Engineer: How does this nanobody sit on its target, an ester cyclase from a Chloroflexota bacterium?

Target: MSPSPEFSRTSVEIASAYVAGISASDAGALRALRSDDFVLEFVHGDAFEDPPRSAREAELFWPRWFVAFPEMDLEVIRTIAADEVVVTQWIFTGTNSGPLESMFGVKRIEPTGNTVRLRGVTFLDIREGRIIKETTYFDVATLLIELGVRL

Starting design: QVQLVESGGGLVQAGGSLRLSCAASERIPSDYVMGWFRQAPGKEREFVAAIDLLVNRTDYADSVKGRFTISRDNNKNTISLQMNSLKPEDTAVYYCAAFRPVYEGSGPSELKHWGQGTQVTVSS

In silico complex, binder last:
Amino acid sequence: MSPSPEFSRTSVEIASAYVAGISASDAGALRALRSDDFVLEFVHGDAFEDPPRSAREAELFWPRWFVAFPEMDLEVIRTIAADEVVVTQWIFTGTNSGPLESMFGVKRIEPTGNTVRLRGVTFLDIREGRIIKETTYFDVATLLIELGVRL
Amino acid sequence: QVQLVESGGGLVQAGGSLRLSCAASERIPSDYVMGWFRQAPGKEREFVAAIDLLVNRTDYADSVKGRFTISRDNNKNTISLQMNSLKPEDTAVYYCAAFRPVYEGSGPSELKHWGQGTQVTVSS
């Protein structure tokens, strides 16, 4: 048998595929990269409760986000990798041309037509080729203000 | 069971081109690698090219690098191998394969899904 090539995947490759899946609005690609015990957490302060989401709840979150921002750009500014953690610094730009379901302490928002530009940082904890935790720190105040929510 | 069917083989003059296709009977999971292997008479089956469906990385054997290009078609159930600048040494039966790699290890421990092969003959 001729030698088979090495087909291992790095943490950076996994993280890059995840970011690409978000940019492509591809919920299936995201699911393929997450572990069964995956946790999604948004960190935006303690002003309201927003507990971490299970893998199943994350399956509900991402399609709703993609509906609210069907045209978006996710620009990666910086990626840092240390062992099994990859950190991505990014800028999100999206036009709110679809409804945004209840999230981040606010009720459903009808499409505003506004363009939102948000900065954030996402930590991806990776184990055995799968993402086990996604923690995102982002500018929730800018999101809500630009969508017309009074703070 | 997943079945893989190769097509596009044939006879071609040295320096010519061929495009092979591999169609899967059902959707291949996105965490798989798909690729091409070949076996010439009297030789062991050898790796040619692969594409990692999860991270979209391609890999090529040194003997074909720069001449062959593996790609995924729009429906994701089909991969193709564009073979340019063909040489008589490229004459072989070409097999499509699909497998899930192990995270910490090299290559597939077992190639679980093989096609039946398609003959490529390059005449001088």
């Amino acid at each position: 048998m001729s030698p088979s090539p090495e087909f291992s995947r790095t943490s950076v490759e996994i993280a890059s595929a995840y970011v690409a899946g978000i940019s492509a609005s591809d919920a299936g690609a995201l699911r393929a990269l997450r572990s069964d015990d995956f946790v999604l957490e948004f960190v935006h302060g303690d002003a309201f409760e927003d507990p971490p989401r299970s893998a199943r709840e994350a399956e509900l979150f991402w399609p709703r986000w993609f509906v609210a921002f069907p045209e978006m750009d996710l620009e990666v500014i910086r990626t840092i990798a240390a062992d099994e953690v990859v950190v991505t610094q990014w800028i999100f730009t999206g036009t709110n041309s679809g409804p945004l379901e209840s999230m981040f302490g606010v009720k459903r928002i009808e499409p505003t037509g506004n363009t939102v530009r948000l900065r954030g940082v996402t930590f991806l904890d990776i184990r055995e080729g799968r993402i086990i935790k996604e923690t995102t720190y982002f500018d929730v105040a800018t999101l809500l203000i630009e969508l017309g929510v009074r703070l | 069971q997943v079945q893989l069917v190769e097509s596009g083989g044939g006879l071609v003059q040295a320096g010519g081109s061929l495009r092979l296709s591999c169609a899967a009977s059902e959707r291949i999971p996105s965490d798989y690698v798909m690729g091409w292997f070949r076996q010439a008479p009297g030789k062991e089956r050898e790796f040619v090219a692969a594409i990692d469906l999860l991270v979209n990385r391609t890999d090529y054997a040194d003997s074909v690098k720069g001449r062959f290009t593996i790609s995924r078609d729009n429906n994701k159930n089909t991969i193709s191998l564009q073979m340019n600048s063909l040489k008589p040494e490229d004459t072989a039966v070409y097999y499509c394969a699909a497998f899930r790699p192990v995270y910490e290890g090299s290559g597939p421990s077992e190639l679980k899904h093989w096609g039946q092969g398609t003959q490529v003959t390059v005449s001088s």

Analyst: It gathers around the target's N-terminal stretch. Binder Val33, Phe47, Ala50, Phe99 and Pro101 surround target Phe7, while binder Asp31, Asp52 and Arg57 form salt bridges with target Arg130, Arg9 and Glu13, respectively. Numbering is sequential along each chain, with no antibody scheme. All structures and binding changes here are computed predictions, not measurements.

Engineer: Would Y103L, in CDR3, be preferred over the starting design?

Analyst: No, the start is predicted to bind better. Binder Tyr103 rests against target loop residues Glu128 and Gly129, and with leucine no reliable pose emerges. A broad ring may suit that surface better than a smaller, branched side chain.

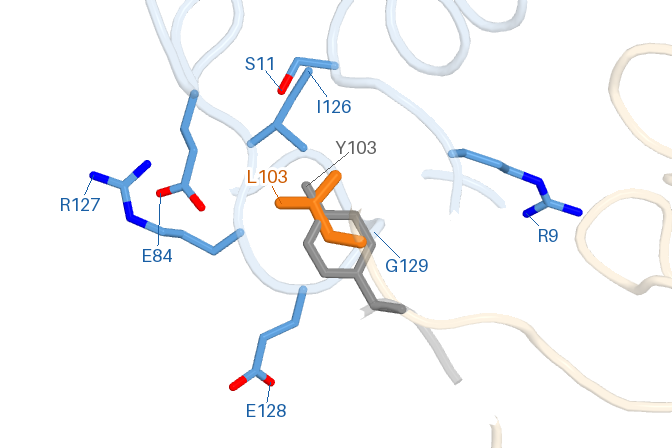
Y103L near target Glu128 and Gly129, with the old side chain gray, the new one orange and target residues blue. Dashes in these pictures mark polar contacts in a single prediction; some don't hold up in repeat predictions, and the text doesn't count them.

Engineer: Does R57S, in CDR2, make the predicted association less stable?

Analyst: Yes, far less stable. Binder Arg57 pairs with target Glu13 and hydrogen-bonds to the backbone of target Ser8. The variant cannot be placed with confidence, but serine presumably lacks the reach and charge for those roles.

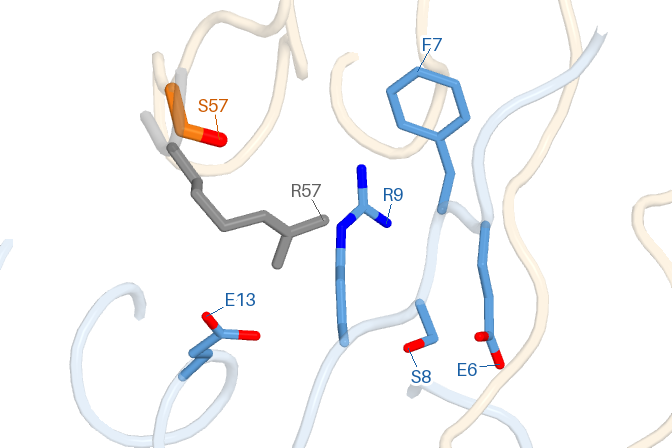
R57S beside target Ser8 and Glu13.

Engineer: With D52I, would the modelled binder hold on more firmly?

Analyst: No, much less firmly in the prediction. Asp52 in CDR2 forms a salt bridge with target Arg9. The variant's pose is uncertain, but isoleucine would offer that positive charge only hydrocarbon.

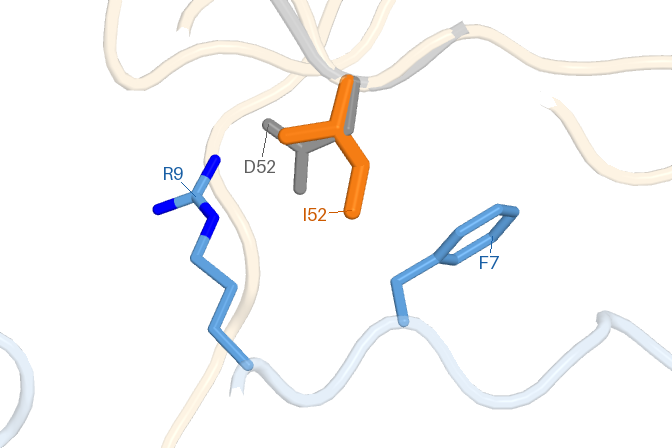
D52I laid onto the earlier design's pose, with target Phe7 and Arg9.

Engineer: Is D59E worth making?

Analyst: Probably not; binding is predicted to fall. Asp59 in CDR2 only grazes target Phe7, and the glutamate variant has no dependable pose. The charge is unchanged, and so faint a contact doesn't explain the loss.

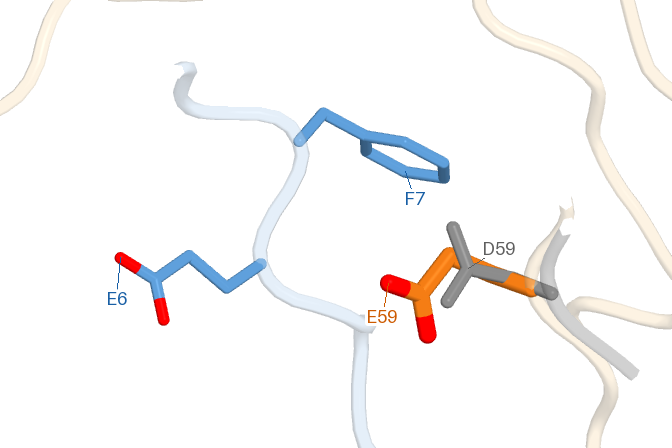
D59E near target Glu6 and Phe7.

Engineer: Would D31E be preferred for engaging the target?

Analyst: Yes, it is predicted to bind better, and it becomes the best design so far. Glu31 in CDR1 keeps the salt bridge to target Arg130 and the backbone hydrogen bond to target Arg9. Meanwhile, binder Val102 gains backbone-to-backbone bonds with target Phe7 and Arg9 and settles against Ser8. The longer acid may preserve its charge pair while letting CDR3 seat more closely.

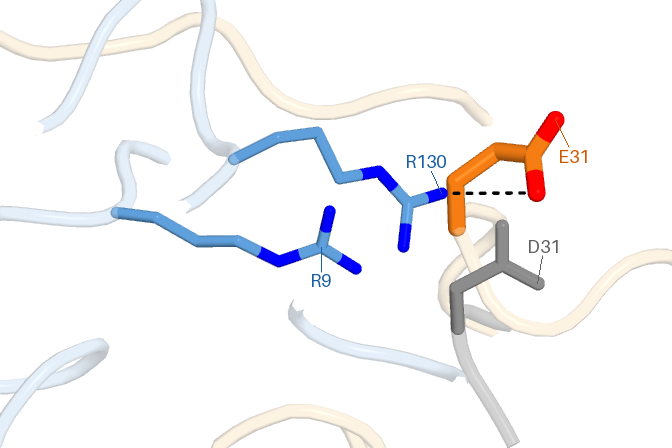
D31E with target Arg9 and Arg130.

Engineer: Does adding L111D destabilize the modelled complex?

Analyst: Yes, association is predicted to weaken. Leu111 in CDR3 brushes target Ser4, whereas aspartate finds no lasting partner. Binder Phe37 and Ser109 lose contacts with target Pro5, and binder Asp59 with target Phe7, so leucine may help support this side of the interface.

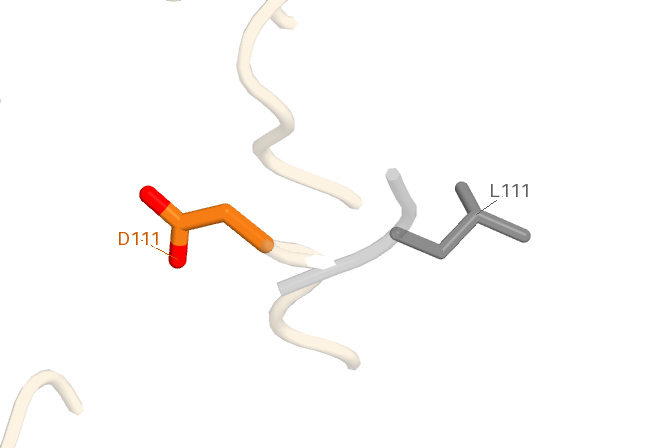
L111D, with the old binder laid onto the new pose.

Engineer: Would K112R give a firmer predicted hold?

Analyst: Yes, a firmer hold is expected, and it is carried forward with D31E. Neither residue at this CDR3 position touches the target consistently, so the effect looks indirect. Binder Tyr103 gains packing against target Ser11 and Glu84, and target Phe7 picks up binder Ser109 while losing binder Asp59.

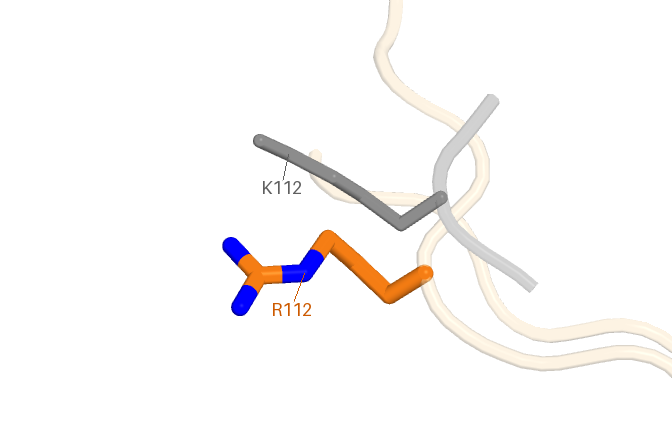
The binder's K112R mutation in close-up.

Engineer: What about G107N? Is it worthwhile?

Analyst: Probably not; predicted binding falls sharply. Gly107 in CDR3 skims target Glu6, while asparagine makes no persistent contact. Binder Val102 loses its contacts with target Ser8 and Arg9, and binder Tyr103 its hydrogen bond to target Ser11. Glycine may allow a loop shape that asparagine disturbs.

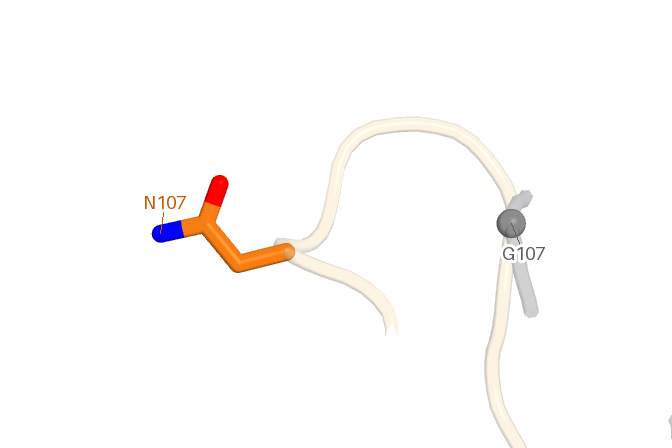
G107N, with the old binder superimposed on the new pose.

Engineer: Would V33E be preferred over the best design so far?

Analyst: No, it is predicted to bind less well. Either residue at this CDR1 position lies against target Phe7, but glutamate brings a charge into a hydrophobic cluster, which is probably costly. Binder Tyr103 also loses its packing against target Ser11.

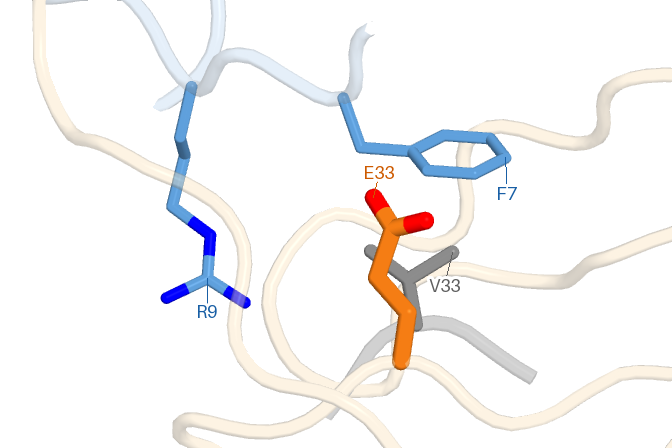
V33E beside target Phe7 and Arg9.

Engineer: With Glu31 and Arg112 in the binder, does Y103L make the predicted association less stable?

Analyst: Yes, much less stable. Binder Tyr103 now hydrogen-bonds to target Ser11 and nestles among target Ile14, Glu84, Ile126, Glu128 and Gly129. The variant has no trustworthy pose; leucine probably cannot replace either the ring's surface or the hydroxyl's polarity.

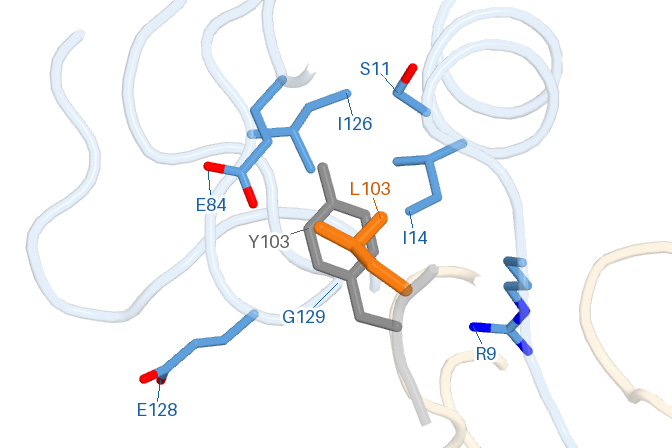
Y103L among target Ser11, Ile14, Glu84, Ile126, Glu128 and Gly129.

Engineer: Would the modelled binder grip more firmly with D52W?

Analyst: No, a far weaker grip is predicted. Binder Asp52 lies against target Arg9 and pairs with its charge, while tryptophan leaves the pose unresolved. Since isoleucine also fares badly, the missing negative charge is a likely common cause, perhaps compounded by bulk.

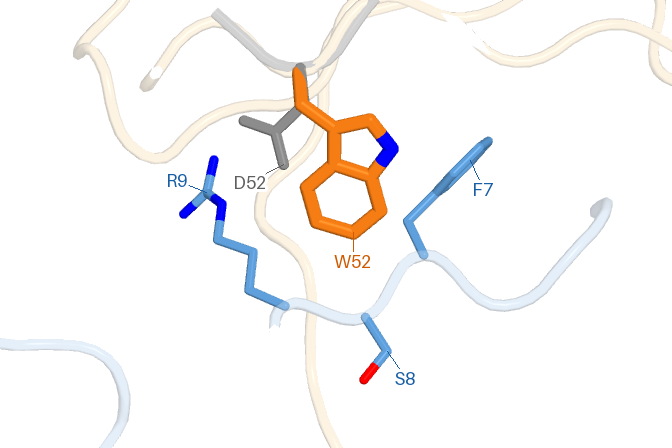
D52W laid onto the earlier design's pose, with target Phe7, Ser8 and Arg9.

Engineer: Is G105Y worth adopting?

Analyst: Probably not; a large drop in binding is predicted. Gly105 in CDR3 hydrogen-bonds through its backbone to target Ser8. Tyrosine instead meets target Asp83 and Glu84, while binder Val33 and Ser109 lose target Phe7, and binder Val55 loses target Ala17. Accommodating the ring seems to unseat the binder elsewhere.

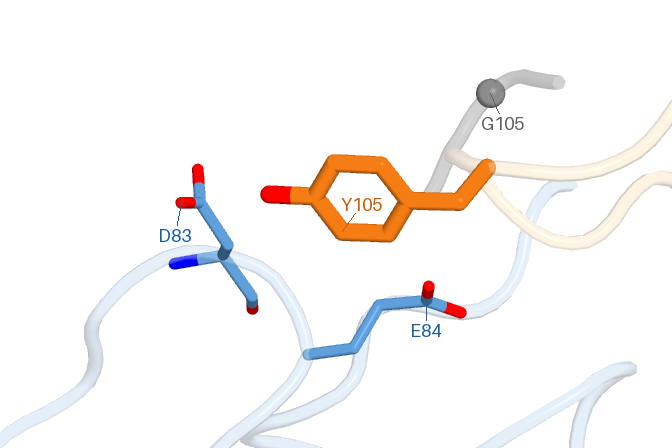
G105Y near target Asp83 and Glu84, with the old binder laid onto the new pose.

Engineer: Would G107H be the preferred variant?

Analyst: No, the best design so far is predicted to bind far better. Histidine gives up glycine's light touch on target Glu6 without a stable replacement. Binder Val102 loses its backbone bonds to target Phe7 and Arg9 and its packing against Ser8, again suggesting a disturbed loop.

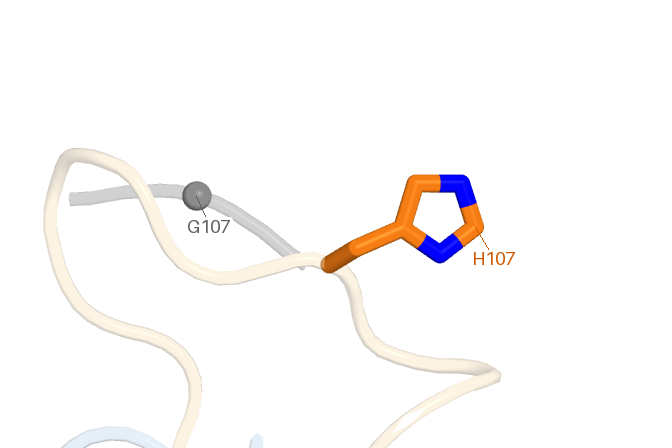
G107H, with the old binder overlaid on the new pose.

Engineer: Does E104R make the modelled association less stable?

Analyst: Yes, by a wide margin. Glu104 in CDR3 hydrogen-bonds with target Ser8, Arg9 and Ser11 and rests on Thr10, whereas arginine merely brushes target Ser8 and Thr10. Glutamate can accept hydrogen bonds at target Ser11, where a helix begins, and a positive donor probably fits poorly there. Binder Val33 and Val102 lose contacts too.

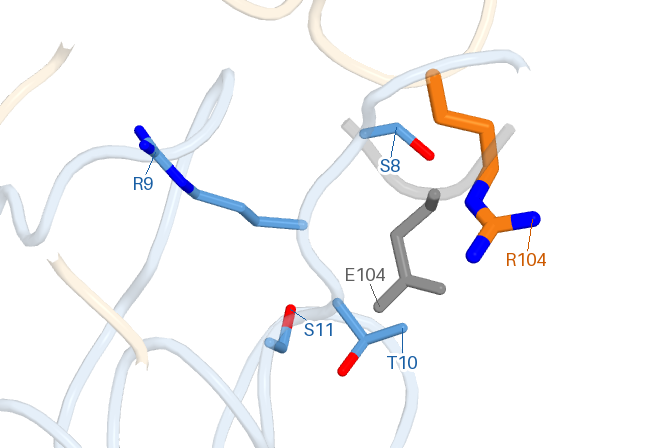
E104R beside target Ser8, Arg9, Thr10 and Ser11.

Engineer: Would E31D, restoring the starting residue, tighten the predicted hold?

Analyst: No, the hold is predicted to loosen greatly. Aspartate retains the bonds to target Arg9 and Arg130 and even adds packing against Arg130, but binder Tyr103 loses packing with target Ser11, Ile14 and Glu84. Both directions of this swap suggest that the acid's length affects how CDR3 sits.

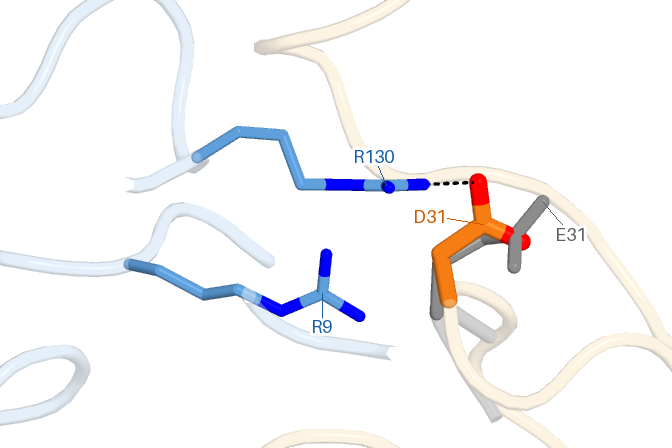
E31D with target Arg9 and Arg130.

Engineer: Is there a case for P108F?

Analyst: Probably not; weaker binding is expected. Pro108 in CDR3 just reaches target Glu6, and phenylalanine has no regular contact. Binder Val33 and Tyr103 lose packing with target Phe7 and Ser11, respectively, and binder Gly105 loses its bond to target Ser8. Proline's rigidity may help shape the loop.

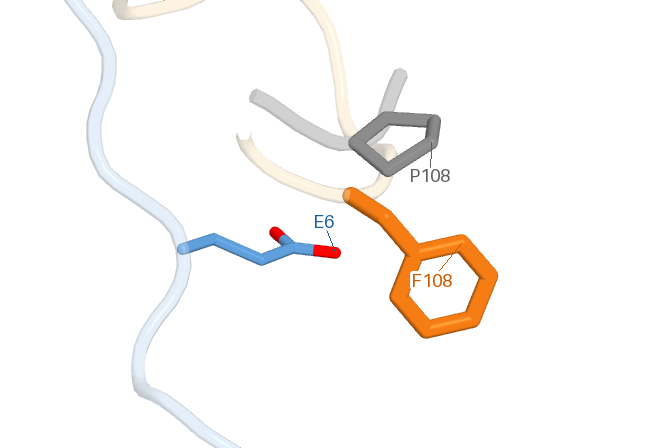
P108F near target Glu6.

Engineer: Would G107L be favored for engaging the target?

Analyst: No, glycine is predicted to bind better. Leucine loses the faint contact with target Glu6. Binder Tyr103 gains packing against target Ser8, but binder Val102 sheds the same contacts as with histidine. Amide, aromatic and aliphatic replacements all fare worse here, pointing to a need for glycine's flexibility or small size.

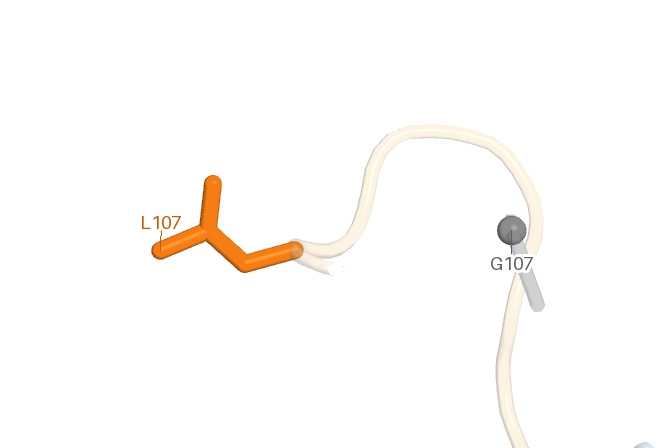
G107L, with the old binder laid onto the new pose.

Engineer: Does V102T make the predicted association less stable?

Analyst: No, it is predicted to become more stable, and the mutation is kept. Thr102 in CDR3 preserves valine's backbone pairing with target Phe7 and Arg9, and replaces packing against target Ser8 with backbone and side-chain hydrogen bonds. Binder Ser109 also gains a backbone bond to target Glu6. Threonine keeps valine's branched shape while adding a hydroxyl, which likely suits the neighboring serine.

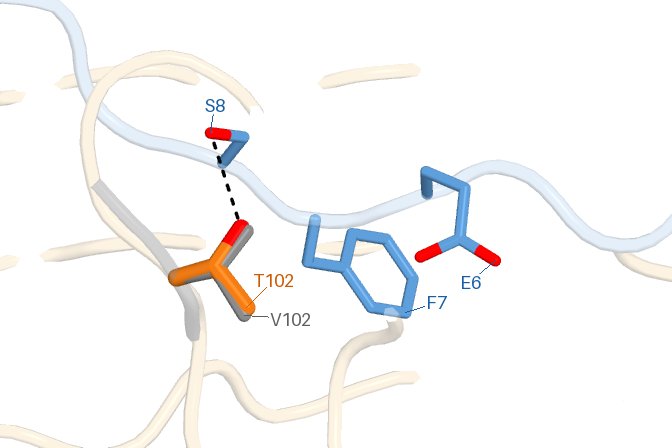
V102T beside target Glu6, Phe7 and Ser8.

Engineer: Which design comes out best overall?

Analyst: The one combining D31E, V102T and K112R. It is predicted to bind far better than the start, with moderate confidence in the modelled interface.

Final design: QVQLVESGGGLVQAGGSLRLSCAASERIPSEYVMGWFRQAPGKEREFVAAIDLLVNRTDYADSVKGRFTISRDNNKNTISLQMNSLKPEDTAVYYCAAFRPTYEGSGPSELRHWGQGTQVTVSS

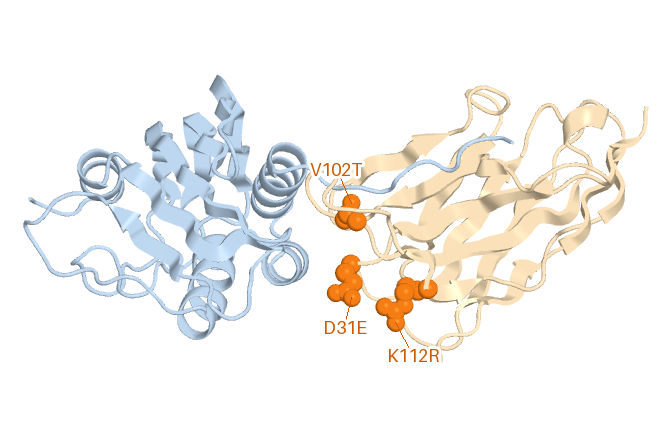
The whole final complex, with the target pale blue, the binder pale orange and the side chains changed by D31E, V102T and K112R as orange spheres.

Engineer: So what does this target want from a binder?

Analyst: The predictions favor a hydrophobic cradle for target Phe7, built from binder Val33, Phe37, Phe47, Ala50, Phe99 and Pro101. Around it they favor complementary charges: binder Asp52 for target Arg9, binder Arg57 for target Glu13, and the longer acid, binder Glu31, for target Arg130.

In CDR3, they favor hydrogen bonds along the target from Phe7 to Ser11, with a small hydroxyl side chain at binder position 102, tyrosine at 103 and glutamate at 104. Binder Gly105, Gly107 and Pro108 appear to maintain that loop's fit, and Arg112 seems to help indirectly. They disfavor charge at binder Val33 or Leu111, lengthening binder Asp59, removing the salt bridges, and replacing those glycines with larger residues, even when the new side chain finds contacts of its own.